# Side-chain replacements in a minibinder against an aldehyde-activating protein

The target was an aldehyde-activating protein from Alphaproteobacteria, and the sequence used may represent one domain of it. The modelled binding site consisted largely of strands and loops, with a small helical contribution.

Target sequence: MERMATCCCGALSMATIGEPIKISACHCRSCQKRTGSAFSVAVFFDRENARPRGPSEMFTRLGDSGLPVDFHFCPSCASTLFWYPKFRPAWVGVAIGCFDDHAFVPTQAVYEHERLEWAQIQLRSN

Starting minibinder, 70 residues: QTVFLQFLARQLRAFGVRGFTDEALRRLDAIAQGPRAFTRLATQVAMRGGLSRRAARRAVQEIEDLIFMV

Predicted starting complex, target first:
Amino acid sequence: MERMATCCCGALSMATIGEPIKISACHCRSCQKRTGSAFSVAVFFDRENARPRGPSEMFTRLGDSGLPVDFHFCPSCASTLFWYPKFRPAWVGVAIGCFDDHAFVPTQAVYEHERLEWAQIQLRSN
Amino acid sequence: QTVFLQFLARQLRAFGVRGFTDEALRRLDAIAQGPRAFTRLATQVAMRGGLSRRAARRAVQEIEDLIFMV
């Protein structure tokens, strides 16, 4: 199944093939600040099943682990559409909210101890 | 000592793993780019540190997920 994720203005896009490897929500303070939201949800794919198109700029962040993640954002609208984690260099994370297909549901959430009390996520059971 | 070694030690302790050595942490750091080898070794460290195989696999999966999130 082919799916499309786009930035807010449409100039940067990601085409994905097949099912994601993992769908994870993160409640950490860094993800809250990076997104300007209560949490982040990443849809992870094998990079060989993901093709980015259009202009992006890159910003490297270090997580609590000290390992870097290379975030790609649209220079025109600032949407951070996808990122490459150093720990899994064959993977790409895609922002769940940028997909046209709304069927993705996170199967896990991490950093629960930093979760805003009201931001409860209904996870998909396996 | 790297930030990653400190992170690994903190997470292993939070999941109740005991008795792991600095050498075990350094080995995990050295193979962090090879995720299958990392998962296998981290599971062995957790089991030697007191977790059942099932609990060790779960703890390692959660630690790996924490590494992905920024």

Each variant was built on the best design so far, called the reference, and compared with it. All structures, and all gains, losses and neutral outcomes, were computational estimates rather than measurements.

## Helix 3, helix 4 and the C-terminus

Variant 1 replaced L with I at position 66, in binder helix 4, and scored level with the starting design, which remained the reference. I66 lay against target V110. The starting design could not be placed reliably on the target, so there were no earlier contacts for comparison.

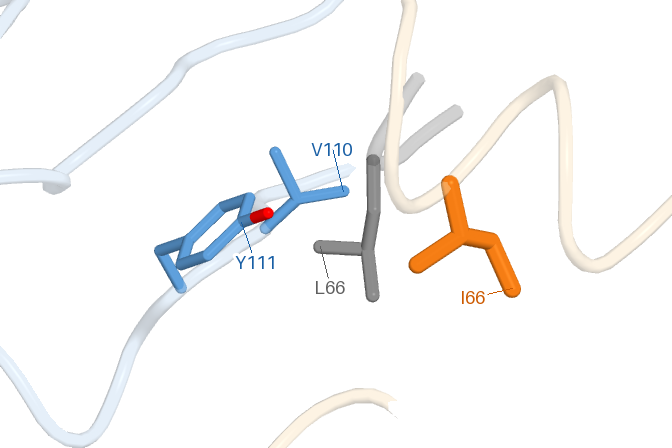
L to I at position 66 with target V110 and Y111; close-ups show the old side chain in gray, the new one in orange and target residues in blue. Dashes in these pictures mark polar contacts in a single prediction; a bond that most other predictions lack is treated as absent in the text.

Variant 2, E to F at position 64 in the same helix, was a poorer predicted binder. An acid gave way to a bulky aromatic ring, but the binding mode remained uncertain and contacts could not explain the decline.

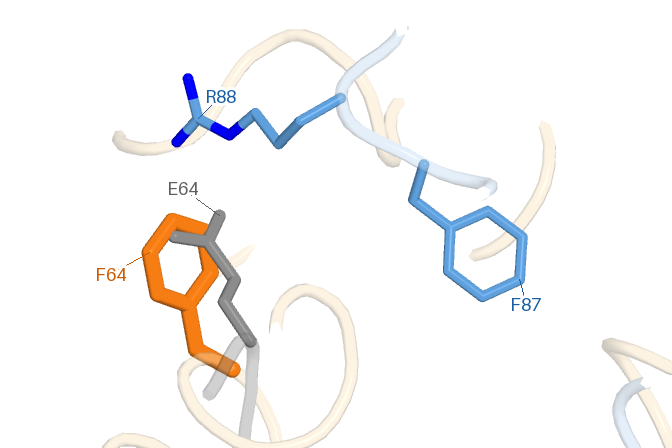
E to F at position 64, with target F87 and R88.

With F to V at position 38 in helix 3, variant 3 scored below the reference. Valine offers less nonpolar surface than phenylalanine, although neither design was positioned well enough to show whether this mattered at the interface.

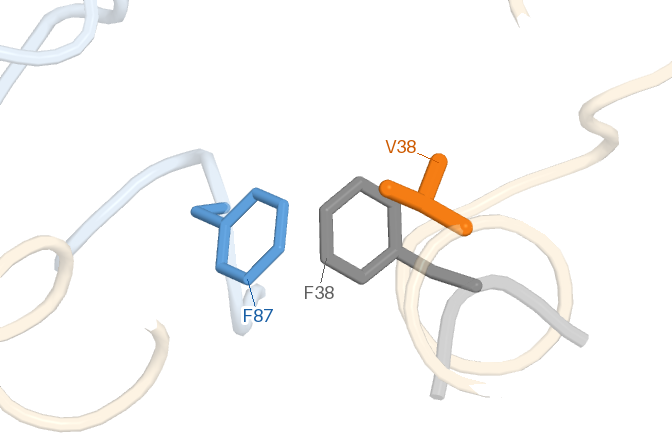
F to V at position 38, with target F87.

Variant 4 changed E to D at position 64 and left predicted affinity about the same. The shorter acid formed a salt bridge with target R88, but the pairing brought no clear advantage and the replacement was not kept.

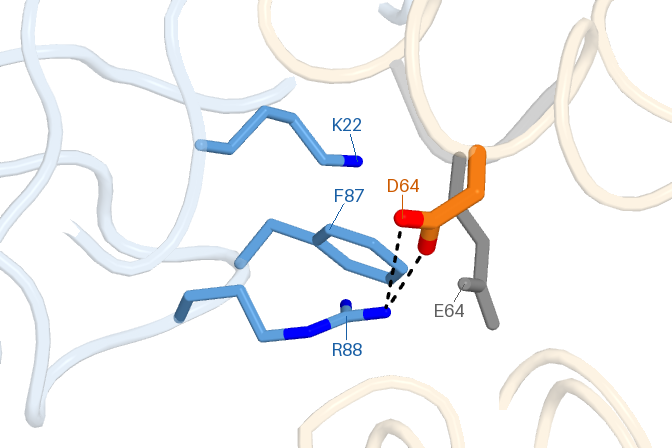
E to D at position 64, with target K22, F87 and R88.

In variant 5, V to L at position 70, the binder's last residue, lowered predicted affinity. The larger nonpolar side chain left the binder without a dependable placement, and the cause of the loss was unresolved.

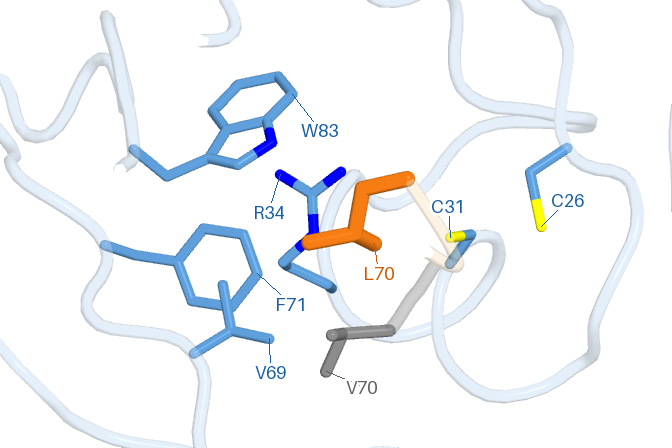
V to L at position 70, with the old binder overlaid on the new pose and target C26, C31, R34, V69, F71 and W83 shown.

Variant 6 carried M to L at position 69, at the end of helix 4, and scored below the reference. A branched side chain may fit less readily than flexible methionine, but neither model was certain enough to confirm this.

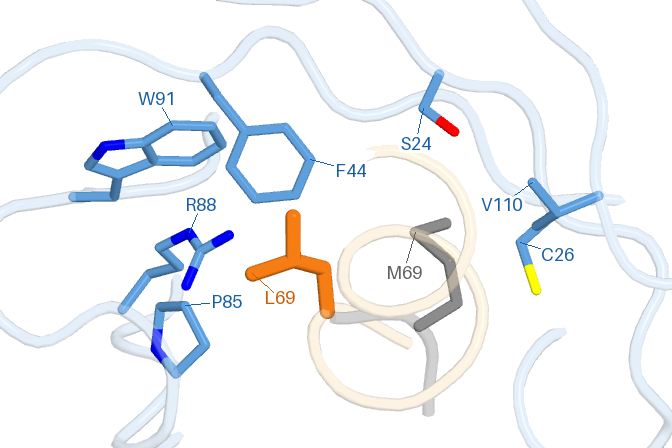
M to L at position 69, with target residues including S24, C26, F44 and W91.

For variant 7, D to A at position 65 in helix 4, predicted affinity was essentially unchanged. The alanine methyl group touched target V110. Removing the charge had no evident net cost in this background, and the starting design stayed the reference.

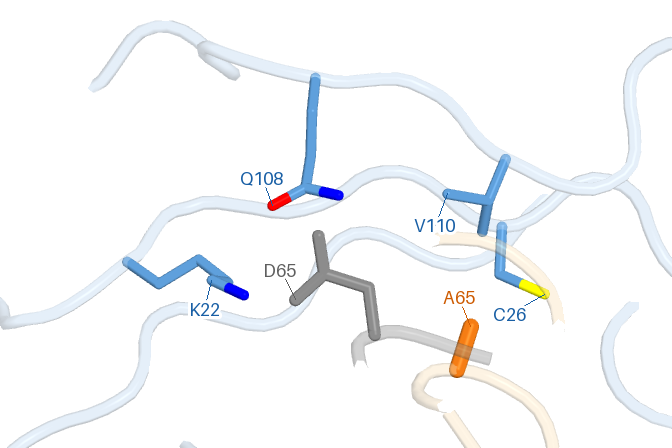
D to A at position 65, with target K22, C26, Q108 and V110.

Variant 8 replaced L with K at position 66 and scored far above the reference. The binder now had a defined placement, with K66 against target V110 and Y111, whereas I66 in variant 1 had reached only V110. Lysine may suit this spot because its long hydrocarbon stem can lie along both residues while its charged tip stays solvated. This variant became the reference.

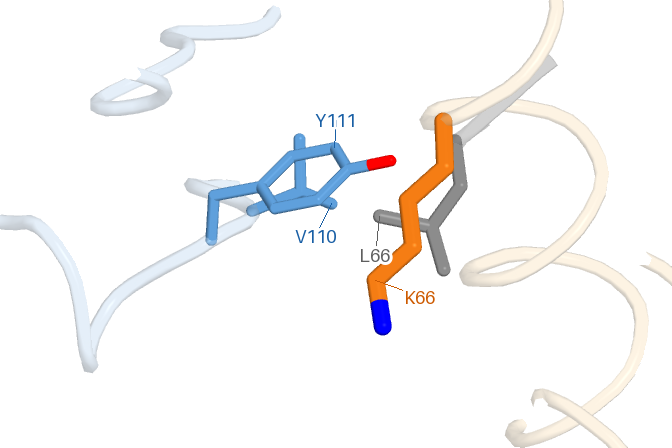
L to K at position 66, with target V110 and Y111.

Variant 9 combined A to K at position 32, Q to S at position 61 and V to Q at position 70, and its predicted affinity was much higher. In a binder loop, K32 kept alanine's contact with target F87 and its backbone hydrogen bond to R88, and also reached target L67. In helix 4, Q61 had only grazed target K22 and Q108, while the shorter S61 hydrogen-bonded to both.

At the binder's terminus, V70 had rested against target R61, G63, V69 and F71, with a backbone hydrogen bond to R34. Q70 instead met target C28, G63, D64 and Y111, hydrogen-bonding to D64 and Y111 and, through its backbone, to R61. Binder E62 and M69 also gained contacts with target Q108 and V41, respectively. The added hydrogen bonds plausibly helped, but no replacement could be credited alone. All three were carried forward.

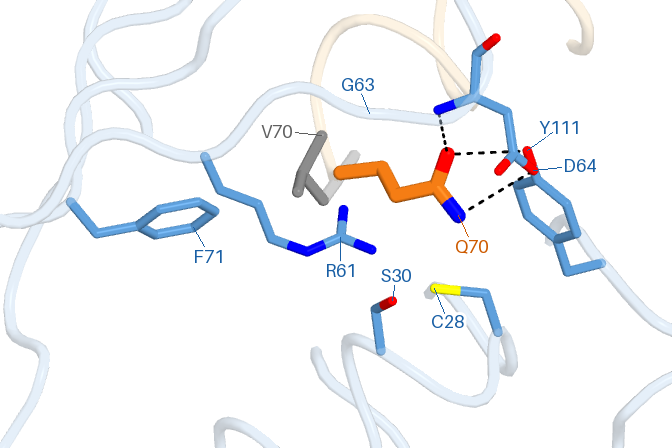
V to Q at position 70, with target residues including C28, R61, G63, D64 and Y111.

Variant 10, F to L at position 68 in helix 4, was a better predicted binder and became the reference. Both side chains sat among target F44, P85, F87, R88 and W91, and elsewhere binder K32 lost its contact with target F87. Leucine may fit this largely aromatic pocket with less crowding, although the contacts alone did not explain the gain.

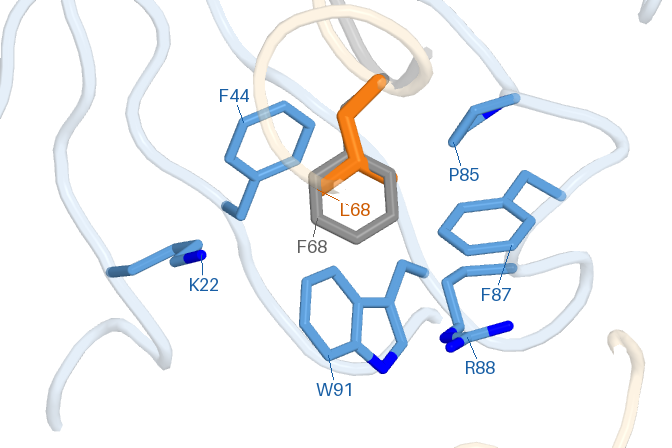
F to L at position 68, with target residues including F44, P85, F87, R88 and W91.

## Helix 1 and the wider binding face

Variant 11 changed F to H at position 4 in helix 1, and predicted affinity was far lower. The main-chain hydrogen bond and packing with target S65 persisted, but histidine touched target G66 in place of L67. The smaller, more polar ring probably gave up useful hydrophobic contact with that leucine.

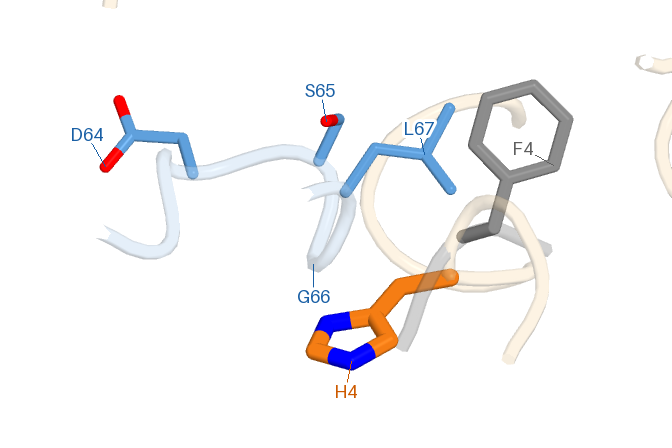
F to H at position 4, with target D64, S65, G66 and L67.

With E to H at position 62 in helix 4, variant 12 scored about level with the reference and was not retained. Histidine preserved the packing against target Q108 and V110 and added a hydrogen bond to Q108, which may merely have replaced one with water.

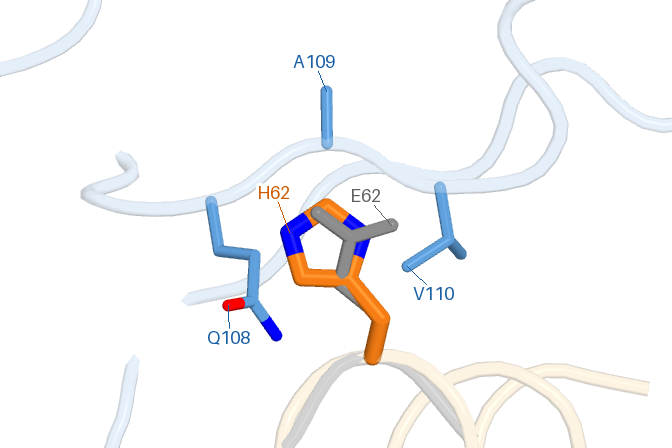
E to H at position 62, with target Q108, A109 and V110.

Variant 13 joined V to E at position 3, F to R at position 38 and S to D at position 61, and was a much poorer predicted binder. In helix 1, E3 touched target G66 as valine had. R38 had no stable target partner, whereas F38 had packed against target F87. D61 kept the backbone hydrogen bond to target Q108 but lost the one made by the serine hydroxyl.

Binder K32 also shifted from target L67 to F87, and binder Q33 and P35 lost their contacts with target K86 and R88, respectively. Lost aromatic packing and hydrogen bonding could both have contributed, but the three replacements were not separated.

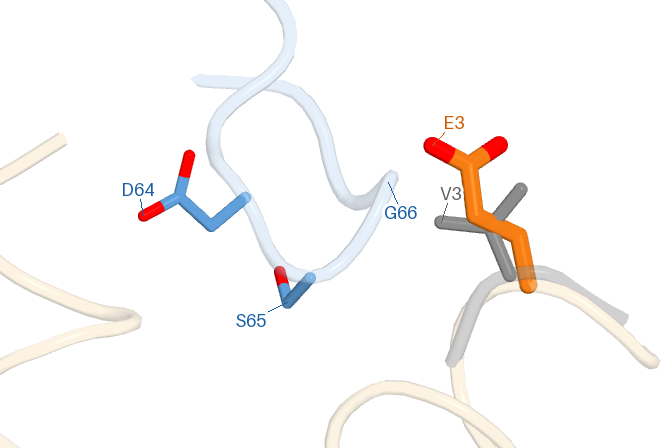
V to E at position 3, with target D64, S65 and G66.

Variant 14, R to Q at position 40 in helix 3, made no appreciable difference to predicted affinity and was not kept. Neither side chain engaged the target consistently, in keeping with a position outside the interface.

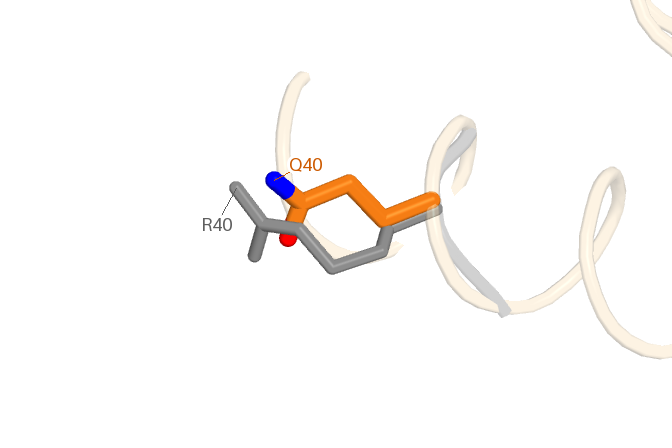
R to Q at position 40, with no target residue near enough to be drawn.

In variant 15, K to D at position 32 gave a design that scored below the reference. Aspartate lost both the packing against target L67 and the backbone hydrogen bond to target R88. Binder P35 gained a backbone hydrogen bond to that arginine, but binder Q33 lost its bond to the backbone of target K86. Because alanine at position 32 had also supported the R88 bond, the acid may have disturbed the loop for reasons beyond its short reach.

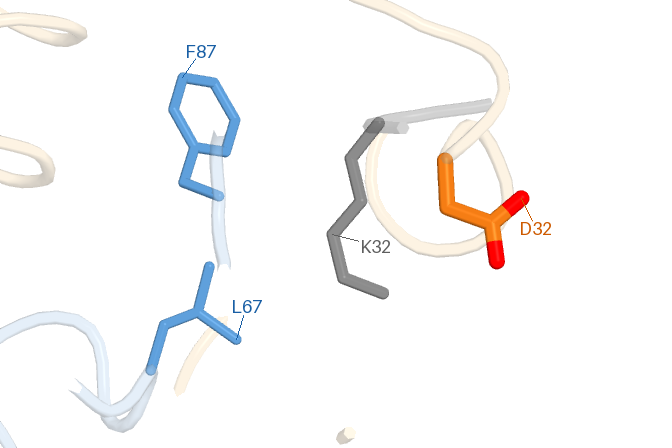
K to D at position 32, with target L67 and F87.

Variant 16 carried P to E at position 35, A to V at position 59 and E to Q at position 62, and was a comparable predicted binder. In helix 3, E35 kept proline's contact with target R88 and added packing and a hydrogen bond to W91. Position 59, in helix 4, had no lasting target contact before or after. Q62 lost contact with target V110 but hydrogen-bonded to target Q108 and the backbone of A109. These effects may have been small or offsetting, and the reference was unchanged.

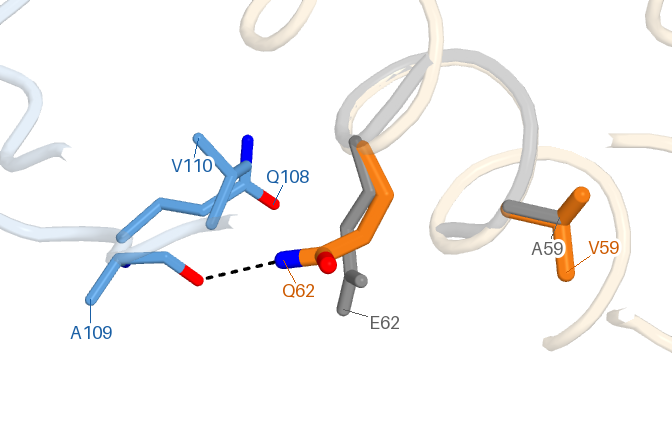
E to Q at position 62 and A to V at position 59, with target Q108, A109 and V110.

For variant 17, with F to N at position 7, P to Y at position 35 and L to M at position 68, predicted affinity was lower. In helix 1, N7 still touched target D64 and S65 and added a hydrogen bond to the D64 backbone. Y35 reached target W91 as well as R88, and M68 kept leucine's pocket partners while adding a backbone hydrogen bond to target W83. However, binder F4 stopped packing against target S65, and binder E62 against target Q108. These losses or the missing ring at position 7 may have outweighed the additions, but no single cause was isolated.

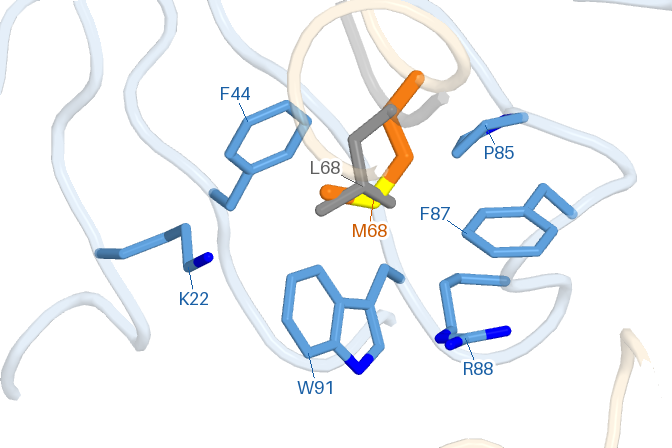
L to M at position 68, with target residues including F44, P85, F87, R88 and W91.

Variant 18 replaced F with V at position 7 and scored far below the reference. Valine still touched target D64 and S65, but binder F4 lost its packing and main-chain hydrogen bond with target S65, and binder S61 lost its backbone bond to target Q108. New contacts from binder Q11 and E62 to target Y111 apparently did not compensate. The pattern suggested that the phenylalanine ring helped position helix 1 against the target loop.

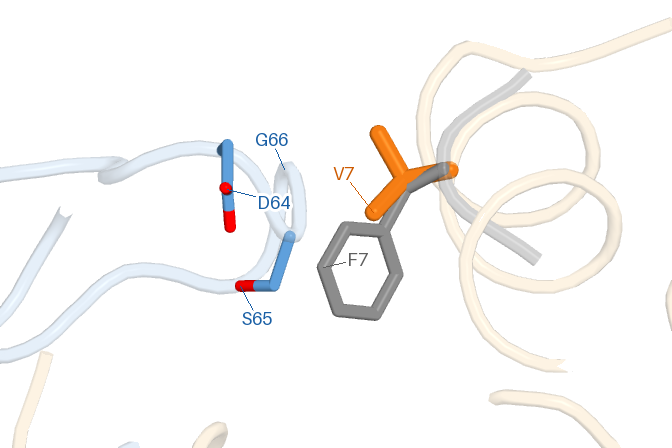
F to V at position 7, with the old binder overlaid on the new pose and target D64, S65 and G66 shown.

## The interface as a whole

Variant 10 was the best design overall, a far better predicted binder than the start, with a confidently modelled interface. It carried A to K at position 32, Q to S at position 61, L to K at position 66, F to L at position 68 and V to Q at position 70.

Final sequence: QTVFLQFLARQLRAFGVRGFTDEALRRLDAIKQGPRAFTRLATQVAMRGGLSRRAARRAVSEIEDKILMQ

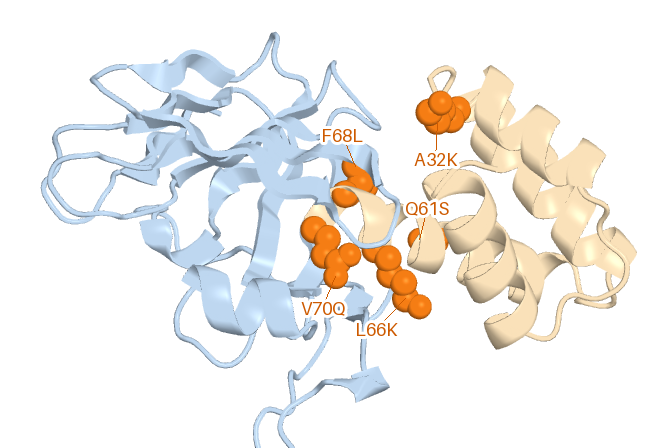
The final complex, with the target in pale blue, the binder in pale orange and side chains that differ from the start as orange spheres.

The predictions favored an interface centered on binder helix 4, most directly through lysine at position 66 along target V110 and Y111, and leucine at position 68 in the pocket around target F44, F87 and W91. Binder M69 covered the target strands around C26 and V41. Binder D65 formed a salt bridge with target K22, although alanine there had been neutral in the starting background. Neutral hydrogen-bonding side chains at positions 61 and 70 were favored as a set with lysine at position 32.

Beyond that helix, the predictions favored phenylalanines at positions 4 and 7, against the target loop from D64 to L67, and at position 38, against target F87. Positions 40 and 62 tolerated the replacements tried. The individual choices to avoid were histidine at position 4, valine at 7 or 38, aspartate at 32, phenylalanine at 64 and leucine at 69 or 70, with those at 38, 64, 69 and 70 tested only in the starting background. Extra hydrogen bonds did not by themselves ensure higher predicted affinity, especially where existing packing was lost.